The target is the bacterial small ribosomal subunit protein uS17.

Target sequence: MERVVNKQIRQGVVISAKMNKTRVVVGQMVTHHRLYGKTIRRHKKYYVHDEKNISQVGDYVEIVSSRPLSRLKRWQLRKVIKKGNI

Starting nanobody, numbered sequentially along the chain: QVQLVESGGGLVQTGGSLRLSCAASGRTSILYIVGWFRQAPGKEREFVSSIRLRSGSTFYANSVKGRFTISRDNAKNTVYLQMNSLKAEDTAVYYCAAAVIYLSDPGEQELYAYWGQGTQVTVSS

This is the structural model for those sequences.
Amino acid sequence: MERVVNKQIRQGVVISAKMNKTRVVVGQMVTHHRLYGKTIRRHKKYYVHDEKNISQVGDYVEIVSSRPLSRLKRWQLRKVIKKGNI
Amino acid sequence: QVQLVESGGGLVQTGGSLRLSCAASGRTSILYIVGWFRQAPGKEREFVSSIRLRSGSTFYANSVKGRFTISRDNAKNTVYLQMNSLKAEDTAVYYCAAAVIYLSDPGEQELYAYWGQGTQVTVSS
Repeated sequence: MERVVNKQIRQGVVISAKMNKTRVVVGQMVTHHRLYGKTIRRHKKYYVHDEKNISQVGDYVEIVSSRPLSRLKRWQLRKVIKKGNI
Repeated sequence: QVQLVESGGGLVQTGGSLRLSCAASGRTSILYIVGWFRQAPGKEREFVSSIRLRSGSTFYANSVKGRFTISRDNAKNTVYLQMNSLKAEDTAVYYCAAAVIYLSDPGEQELYAYWGQGTQVTVSS
């Protein structure tokens, strides 16, 4: 049986690149507040595998969900959308 | 990358003043916000003040409002914290930090990408 994993795509900014092949990416998460119907924007951290170390702090990136690569790494770098400083 | 270097700490009497500096070097064009945090012995690091580098908008913790003023000199890539009317409770290591994203809550420490090594401020009675 081939298991189809639902891929989730997120966008965010790299805020840490201290570890080899590992990045911390922050994106906005939109939630609806039931009590008032308000939209609330929250930051969410993603631990991202960057096999080729192509992203750096400040880059705007696209990441895709994956099988766990480690305890915290459940995302892979898909592409760098915009470099922070060219 | 980006390096942040704090200076201006020292020993001062209650009621006195100090001015801290945070000089940024490297890829400073990616920085959006610079903030000051402090950590007293045995306590958790806490937010003090921040400034958005483009707009100049400032934010202060309630404990320092009216006494501390944050400012910037973008030409020198330096942020200042003027600390007046100092109290014993202001004694701490003060850290400069910078974020590479817009922050709606400037006190959220985990979102700051760069940190200085800290400068000691000691307020004696």

All structures and binding outcomes here are computer predictions, not measurements.

In the binder's CDR3, Ile101 rests against target Val13 and Val26, while Ser104 grazes target His43. What happens with I101Y and S104P?

Prediction: The pair is computed to be highly unfavorable, so the starting design remains the reference. No reliable binding mode emerges. Tyrosine may crowd the valines, or proline may distort the loop.

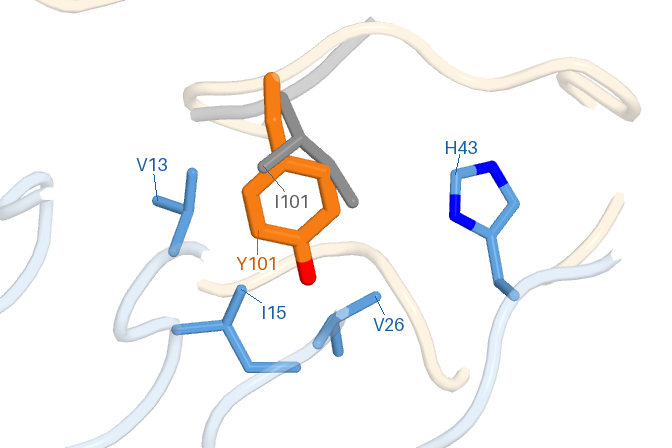
I101Y is laid onto the earlier pose near target Val13, Val26 and His43, with the old side chain gray, the new one orange and target residues blue. In every panel, a dashed line is a polar contact in that particular model; the discussion ignores those that don't recur across predictions.

Arg27 in CDR1 hydrogen-bonds to the backbone of target Val57, and Ala113 in CDR3 contacts target Ile15. How do R27K and A113P fare?

Prediction: The calculation strongly disfavors them, and the binder's placement becomes uncertain. Lysine keeps the charge but may not reproduce arginine's hydrogen bond, while proline restricts the backbone.

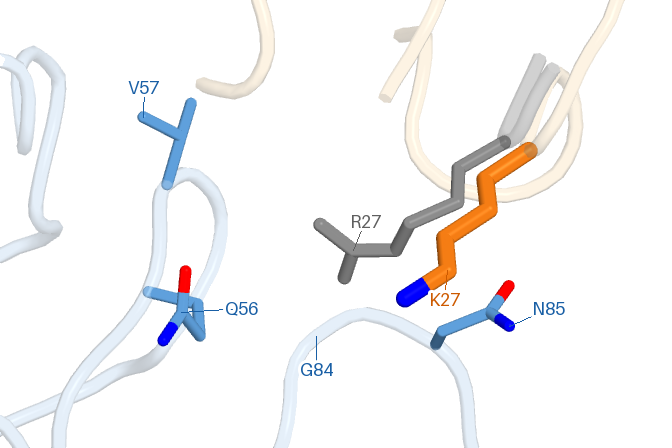
R27K is shown with target Gln56, Val57, Gly84 and Asn85.

In CDR1, Ser29 hydrogen-bonds to target Asn85, and Ile33 has no stable target contact. What follows from S29A and I33Q?

Prediction: This variant is predicted to bind more tightly and becomes the reference. Ala29 only brushes Asn85, and Gln33 stays off the target. Elsewhere, Ile30 gains target Val57, Leu111 gains target Lys45, and Ser104 forms a backbone hydrogen bond with target His43. The loops may settle better, though neither substitution can be credited alone.

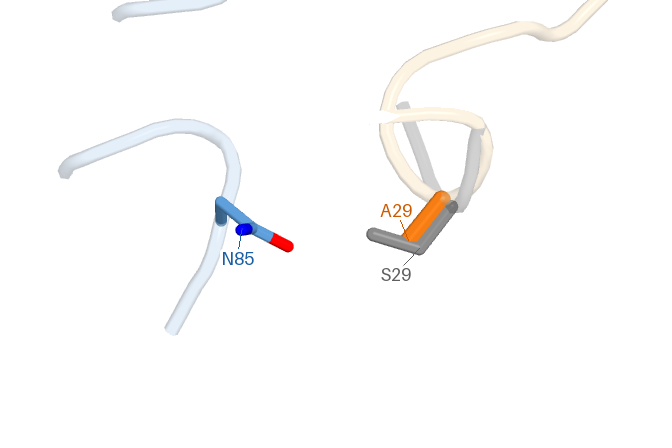
S29A is shown beside target Asn85.

Ser104 now has that backbone hydrogen bond to target His43. What does S104Y do?

Prediction: It is predicted to boost binding and is carried forward. Tyr104 hydrogen-bonds to target Gln28 and lies against Gln28, Arg41, Arg42 and His43. Its ring probably covers strand surface that serine is too short to reach.

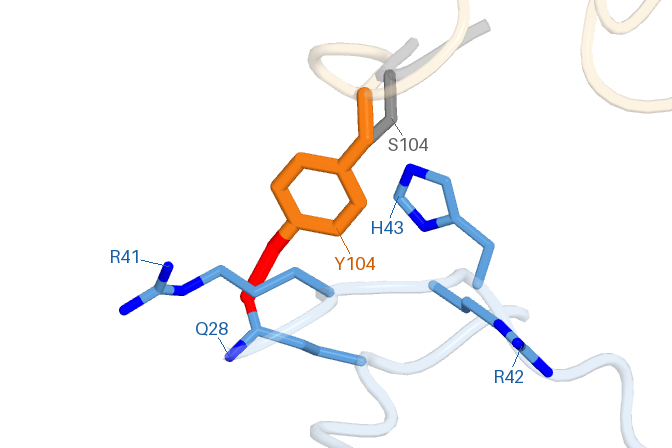
S104Y is shown with target Gln28, Arg41, Arg42 and His43.

Ala29 now sits against target Asn85, and Tyr114 in CDR3 against target Val57. What is the effect of A29G and Y114K?

Prediction: Weaker binding is predicted, and the reference stands. Gly29 hardly reaches Asn85 and Lys114 has no lasting contact, although Ala113 gains target Ile15. Both substitutions remove nonpolar packing, which may explain the decline.

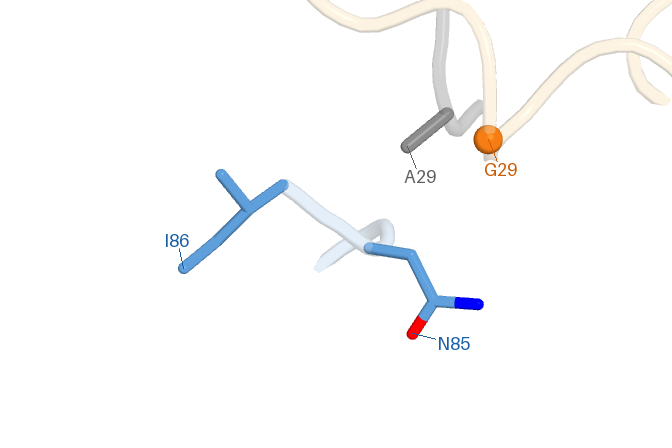
A29G is shown with target Asn85 and Ile86.

In CDR3, Tyr102 makes a backbone hydrogen bond with target His43, and Leu111 touches target Val26, His43 and Lys45. How does the design respond to Y102A and L111G?

Prediction: This step is computed to be very unfavorable, with no dependable model of the complex. Alanine can still make backbone bonds, so losing leucine's packing is a plausible cause, but the two effects are not separated.

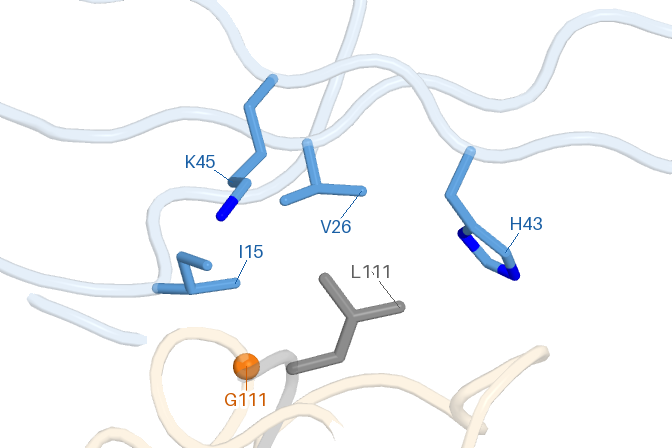
L111G is shown with target Ile15, Val26, His43 and Lys45.

Ile30 in CDR1 lies against target Val57 and Gly84. What comes of I30F?

Prediction: Binding is predicted to diminish sharply. Phe30 touches target Gly84 and Asn85 but leaves Val57. Arg27 also loses its hydrogen bond to Val57, and the binder's Val100 loses target Ile15. The ring seems to fit poorly and displace its neighbors.

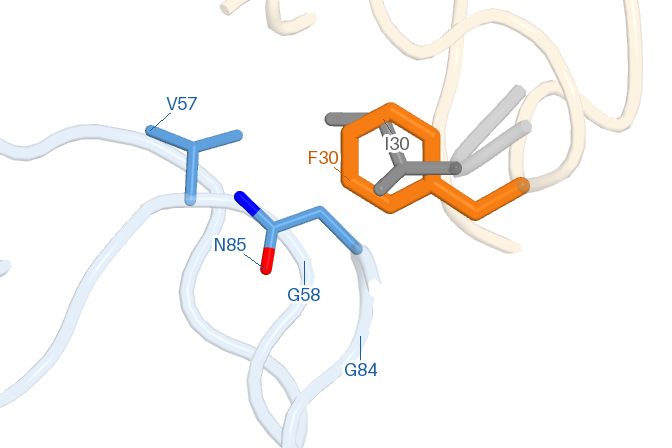
I30F is shown with target Val57, Gly58, Gly84 and Asn85.

With Ile30 on target Val57 and Gly84, and Leu111 on target Val26, His43 and Lys45, what do I30T and L111W bring?

Prediction: The variant is predicted to bind far more weakly. Thr30 keeps only Gly84, whereas Trp111 retains leucine's partners. That suggests lost hydrophobic contact with Val57, though tryptophan's bulk may contribute.

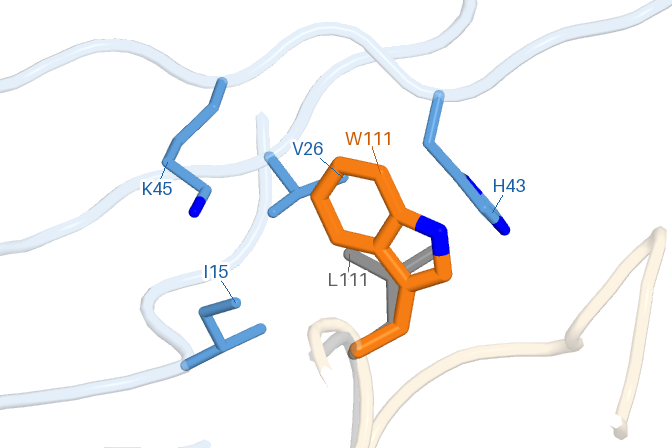
L111W is shown with target Ile15, Val26, His43 and Lys45.

Tyr32 in CDR1 has no stable target contact, and Ala113 only skims target Ile15 and Val57. What results from Y32K and A113S?

Prediction: The calculation favors the pair, which joins the reference. Ser113 hydrogen-bonds to the backbone of Ile15, while Lys32 remains off the target. A small hydroxyl group reaching a strand's backbone is the visible gain, but an indirect effect of Lys32 is possible.

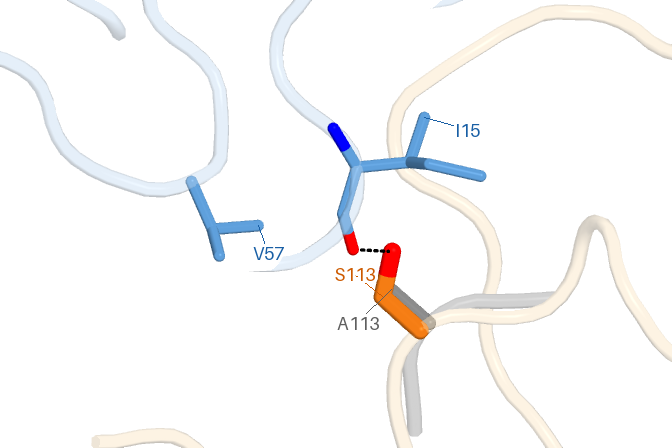
A113S is shown with target Ile15 and Val57.

Arg27 touches target Gln56 and bonds to the backbone of target Val57, while Ser113 bonds to that of target Ile15. How do R27Y and S113G compare?

Prediction: They are predicted to diminish binding greatly. Neither new residue holds a contact with the target. Glycine has no hydroxyl and tyrosine lacks arginine's flexible reach, so the lost hydrogen bonds are the likely cost.

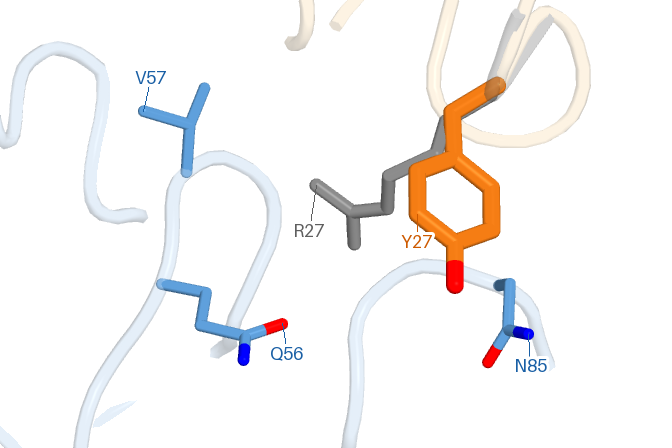
R27Y is shown with target Gln56, Val57 and Asn85.

Starting again from Arg27 and Ser113, bonded to the backbone at target Val57 and Ile15, what happens with R27L and S113M?

Prediction: This combination is heavily disfavored by the calculation and yields no trustworthy binding mode. Neither side chain can donate a hydrogen bond, and methionine may be too large for serine's place.

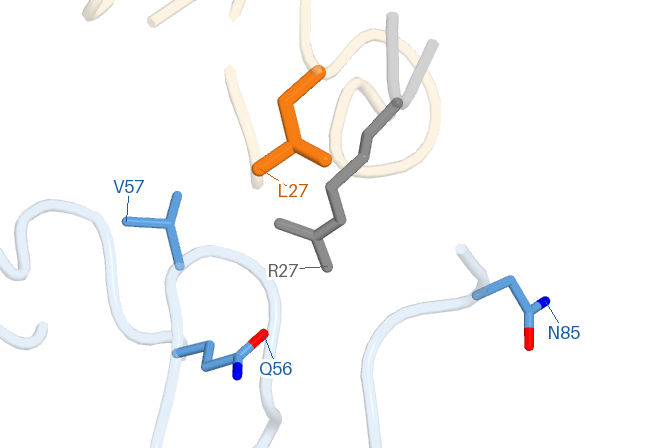
R27L is shown with target Gln56, Val57 and Asn85.

In the current reference, Leu111 rests on target His43. What does L111Y change?

Prediction: Computed binding is about the same, so leucine stays. Tyr111 reaches target Val26 and Lys45 as well as His43, but Tyr102 loses its backbone hydrogen bond to His43. The gain and loss may cancel.

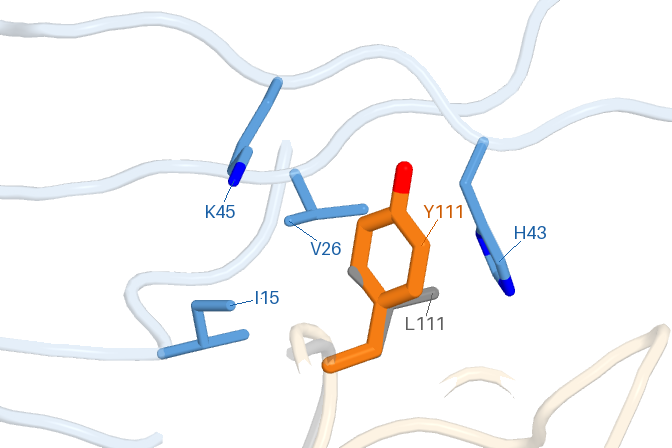
L111Y is shown with target Ile15, Val26, His43 and Lys45.

Leu111 contacts target His43, and Ser113 bonds to the backbone of target Ile15. What is expected of L111T and S113R?

Prediction: Much weaker binding is predicted, and the binder cannot be placed reliably. Threonine offers less nonpolar surface, while arginine may be too long and adds positive charge near an already basic target.

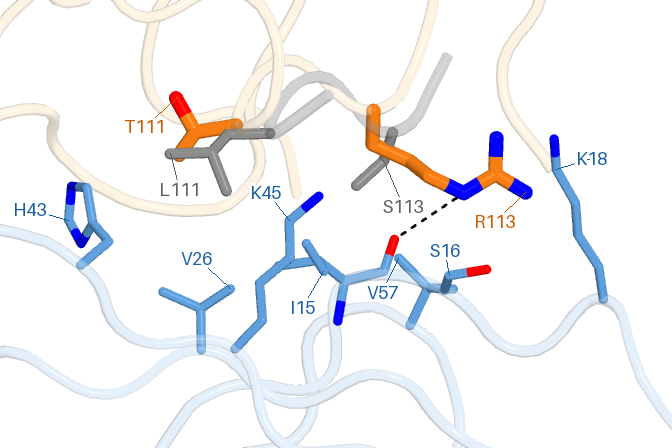
L111T and S113R are shown with target residues including Ile15, Lys18, Val26, His43 and Lys45.

Tyr102 meets target His43 through a backbone hydrogen bond. How does Y102L fare?

Prediction: The calculation finds little difference, and the reference is kept. Leu102 makes the same bond, suggesting that the main chain matters more here than the aromatic ring.

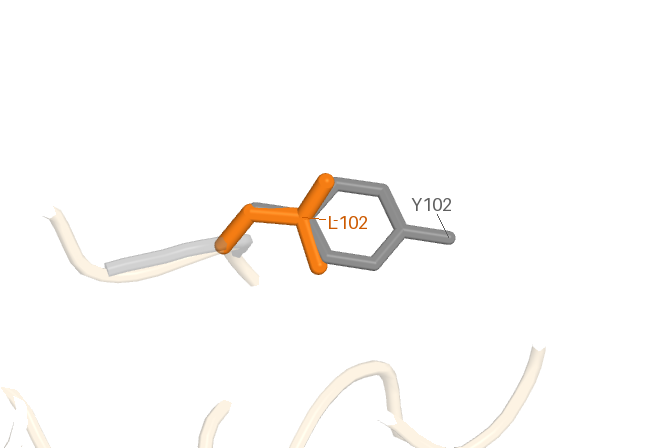
Y102L is shown with no target residue close enough to be drawn.

Ile30 touches target Val57, Gly84 and Asn85, while Tyr104 bonds to target Gln28 and covers Arg41, Arg42 and His43. What follows from I30F and Y104S?

Prediction: The step is computed to be unfavorable. Phe30 again leaves Val57, Arg27 loses its hydrogen bond there, and Ser104 merely grazes His43. Both changes probably cost packing, though the contacts do not explain why the decline is milder than for I30F alone in an earlier reference.

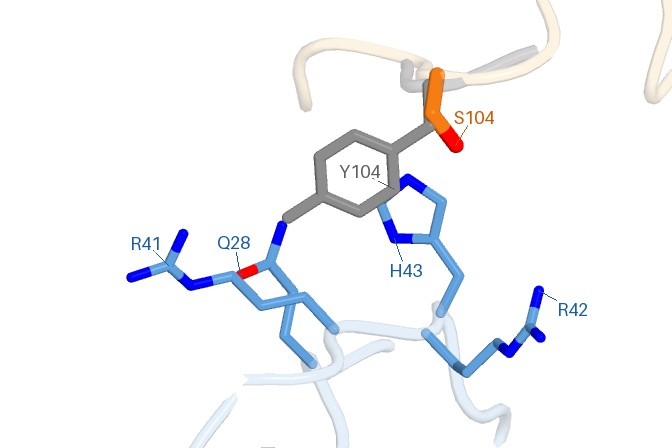
Y104S is shown with target Gln28, Arg41, Arg42 and His43.

Ile101 sits against target Val13, Ile15 and Val26, and Tyr114 against target Val57. What do I101T and Y114H do?

Prediction: A steep drop in binding is predicted. Thr101 keeps only Val13, His114 scarcely meets Val57, and Ser113 still touches Ile15 but no longer hydrogen-bonds to it. Smaller, more polar side chains appear ill suited to these hydrophobic surfaces.

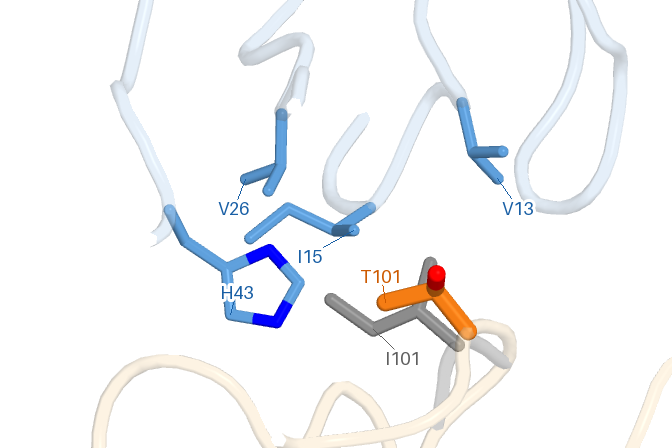
I101T is shown with target Val13, Ile15, Val26 and His43.

Arg27 engages target Gln56 and the Val57 backbone, and Ile30 touches target Val57, Gly84 and Asn85. What is the effect of R27S and I30Y?

Prediction: The calculation disfavors this pair. Ser27 only brushes Asn85, and Tyr30 lies on target Gly58, Gly84 and Asn85. Both have let go of Val57, a likely reason for the result.

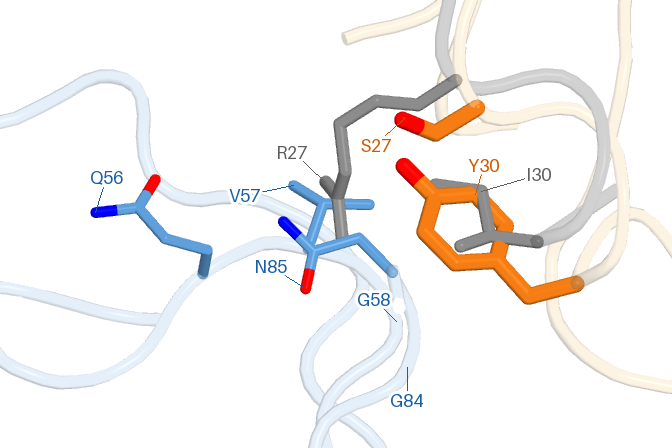
R27S and I30Y are shown with target Gln56, Val57, Gly58, Gly84 and Asn85.

Neither Gln33 in the binder's CDR1 nor Ser57 in its CDR2 has a stable target contact. What comes of Q33I and S57R?

Prediction: Computed binding is essentially unchanged, and the pair is not adopted. Both new residues also stay off the target. This hints that Gln33 is dispensable, although Arg57 could mask an effect.

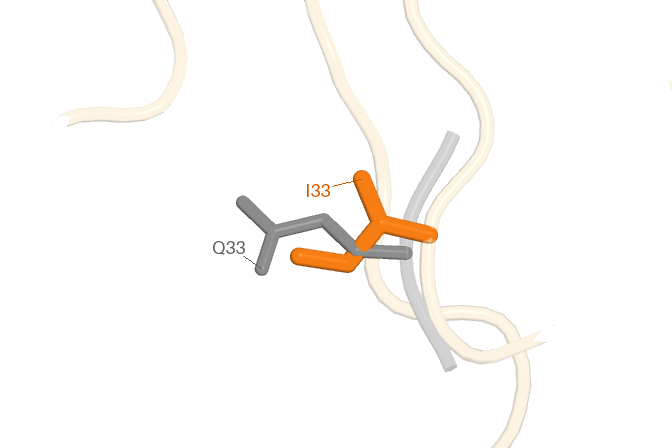
Q33I is shown with no target residue close enough to be drawn.

Tyr104 hydrogen-bonds to target Gln28 and lies against Gln28, Arg41, Arg42 and His43. What happens with Y104L?

Prediction: The variant is predicted to bind about as well, and tyrosine is retained. Leu104 gives up Gln28 but keeps the other partners and forms a backbone hydrogen bond with His43, while Tyr102 loses its own. Covering this surface seems more important than bonding to Gln28.

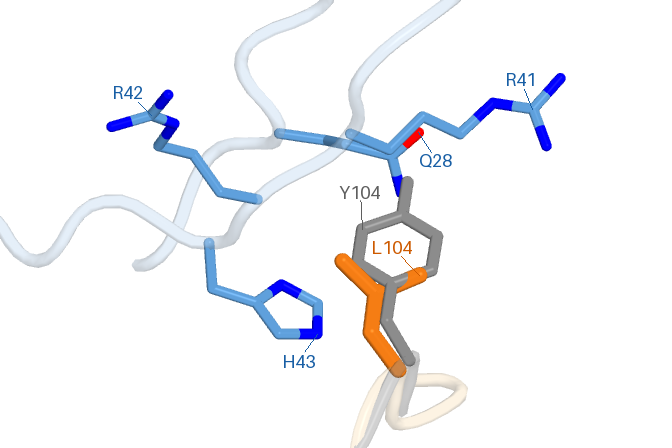
Y104L is shown with target Gln28, Arg41, Arg42 and His43.

The best design overall carries S29A, Y32K, I33Q, S104Y and A113S. Its modelled interface is confident, and it is predicted to bind far more tightly than the starting nanobody.

Final sequence: QVQLVESGGGLVQTGGSLRLSCAASGRTAILKQVGWFRQAPGKEREFVSSIRLRSGSTFYANSVKGRFTISRDNAKNTVYLQMNSLKAEDTAVYYCAAAVIYLYDPGEQELYSYWGQGTQVTVSS

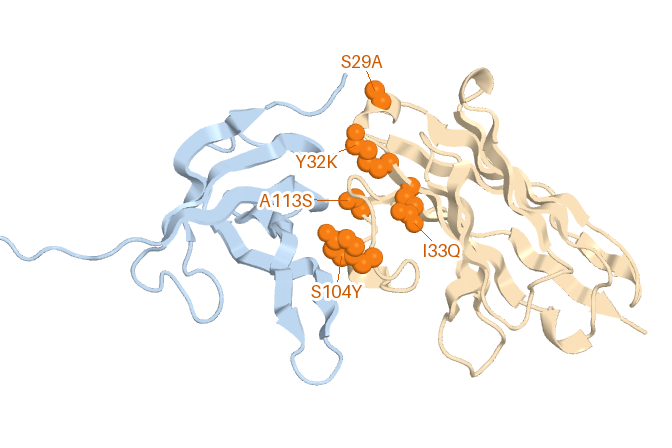
The final complex is shown with the target pale blue, the binder pale orange and the side chains that differ from the start as orange spheres.

The predictions favor a binder that covers this target's hydrophobic residues with well-fitting nonpolar side chains. Ile101 lies on target Val13, Ile15 and Val26, and Val100 on target Ile15, Val57 and Gly58. Target Val57 is a hub, also met by Ile30 and Tyr114, with Ala29 nearby on target Asn85. Along the target strand from Arg41 to His43, position 104 does well with a large side chain, either tyrosine or leucine, and the same two suit position 111.

The favored polar contacts are Arg27 to the backbone of target Val57 and the small Ser113 to the backbone of target Ile15. Position 102 bonds through its main chain to target His43 and accepts tyrosine or leucine. Glu110 forms a salt bridge with target Lys45, although no step tests its importance.

The calculation most directly disfavors phenylalanine at binder position 30. From paired substitutions, and so with less certainty, it also argues against replacing Arg27, putting tyrosine or threonine at 30 or 101, shrinking Leu111, exchanging Tyr114 for lysine or histidine, placing glycine or a long side chain at 113, and introducing proline at 104 or 113.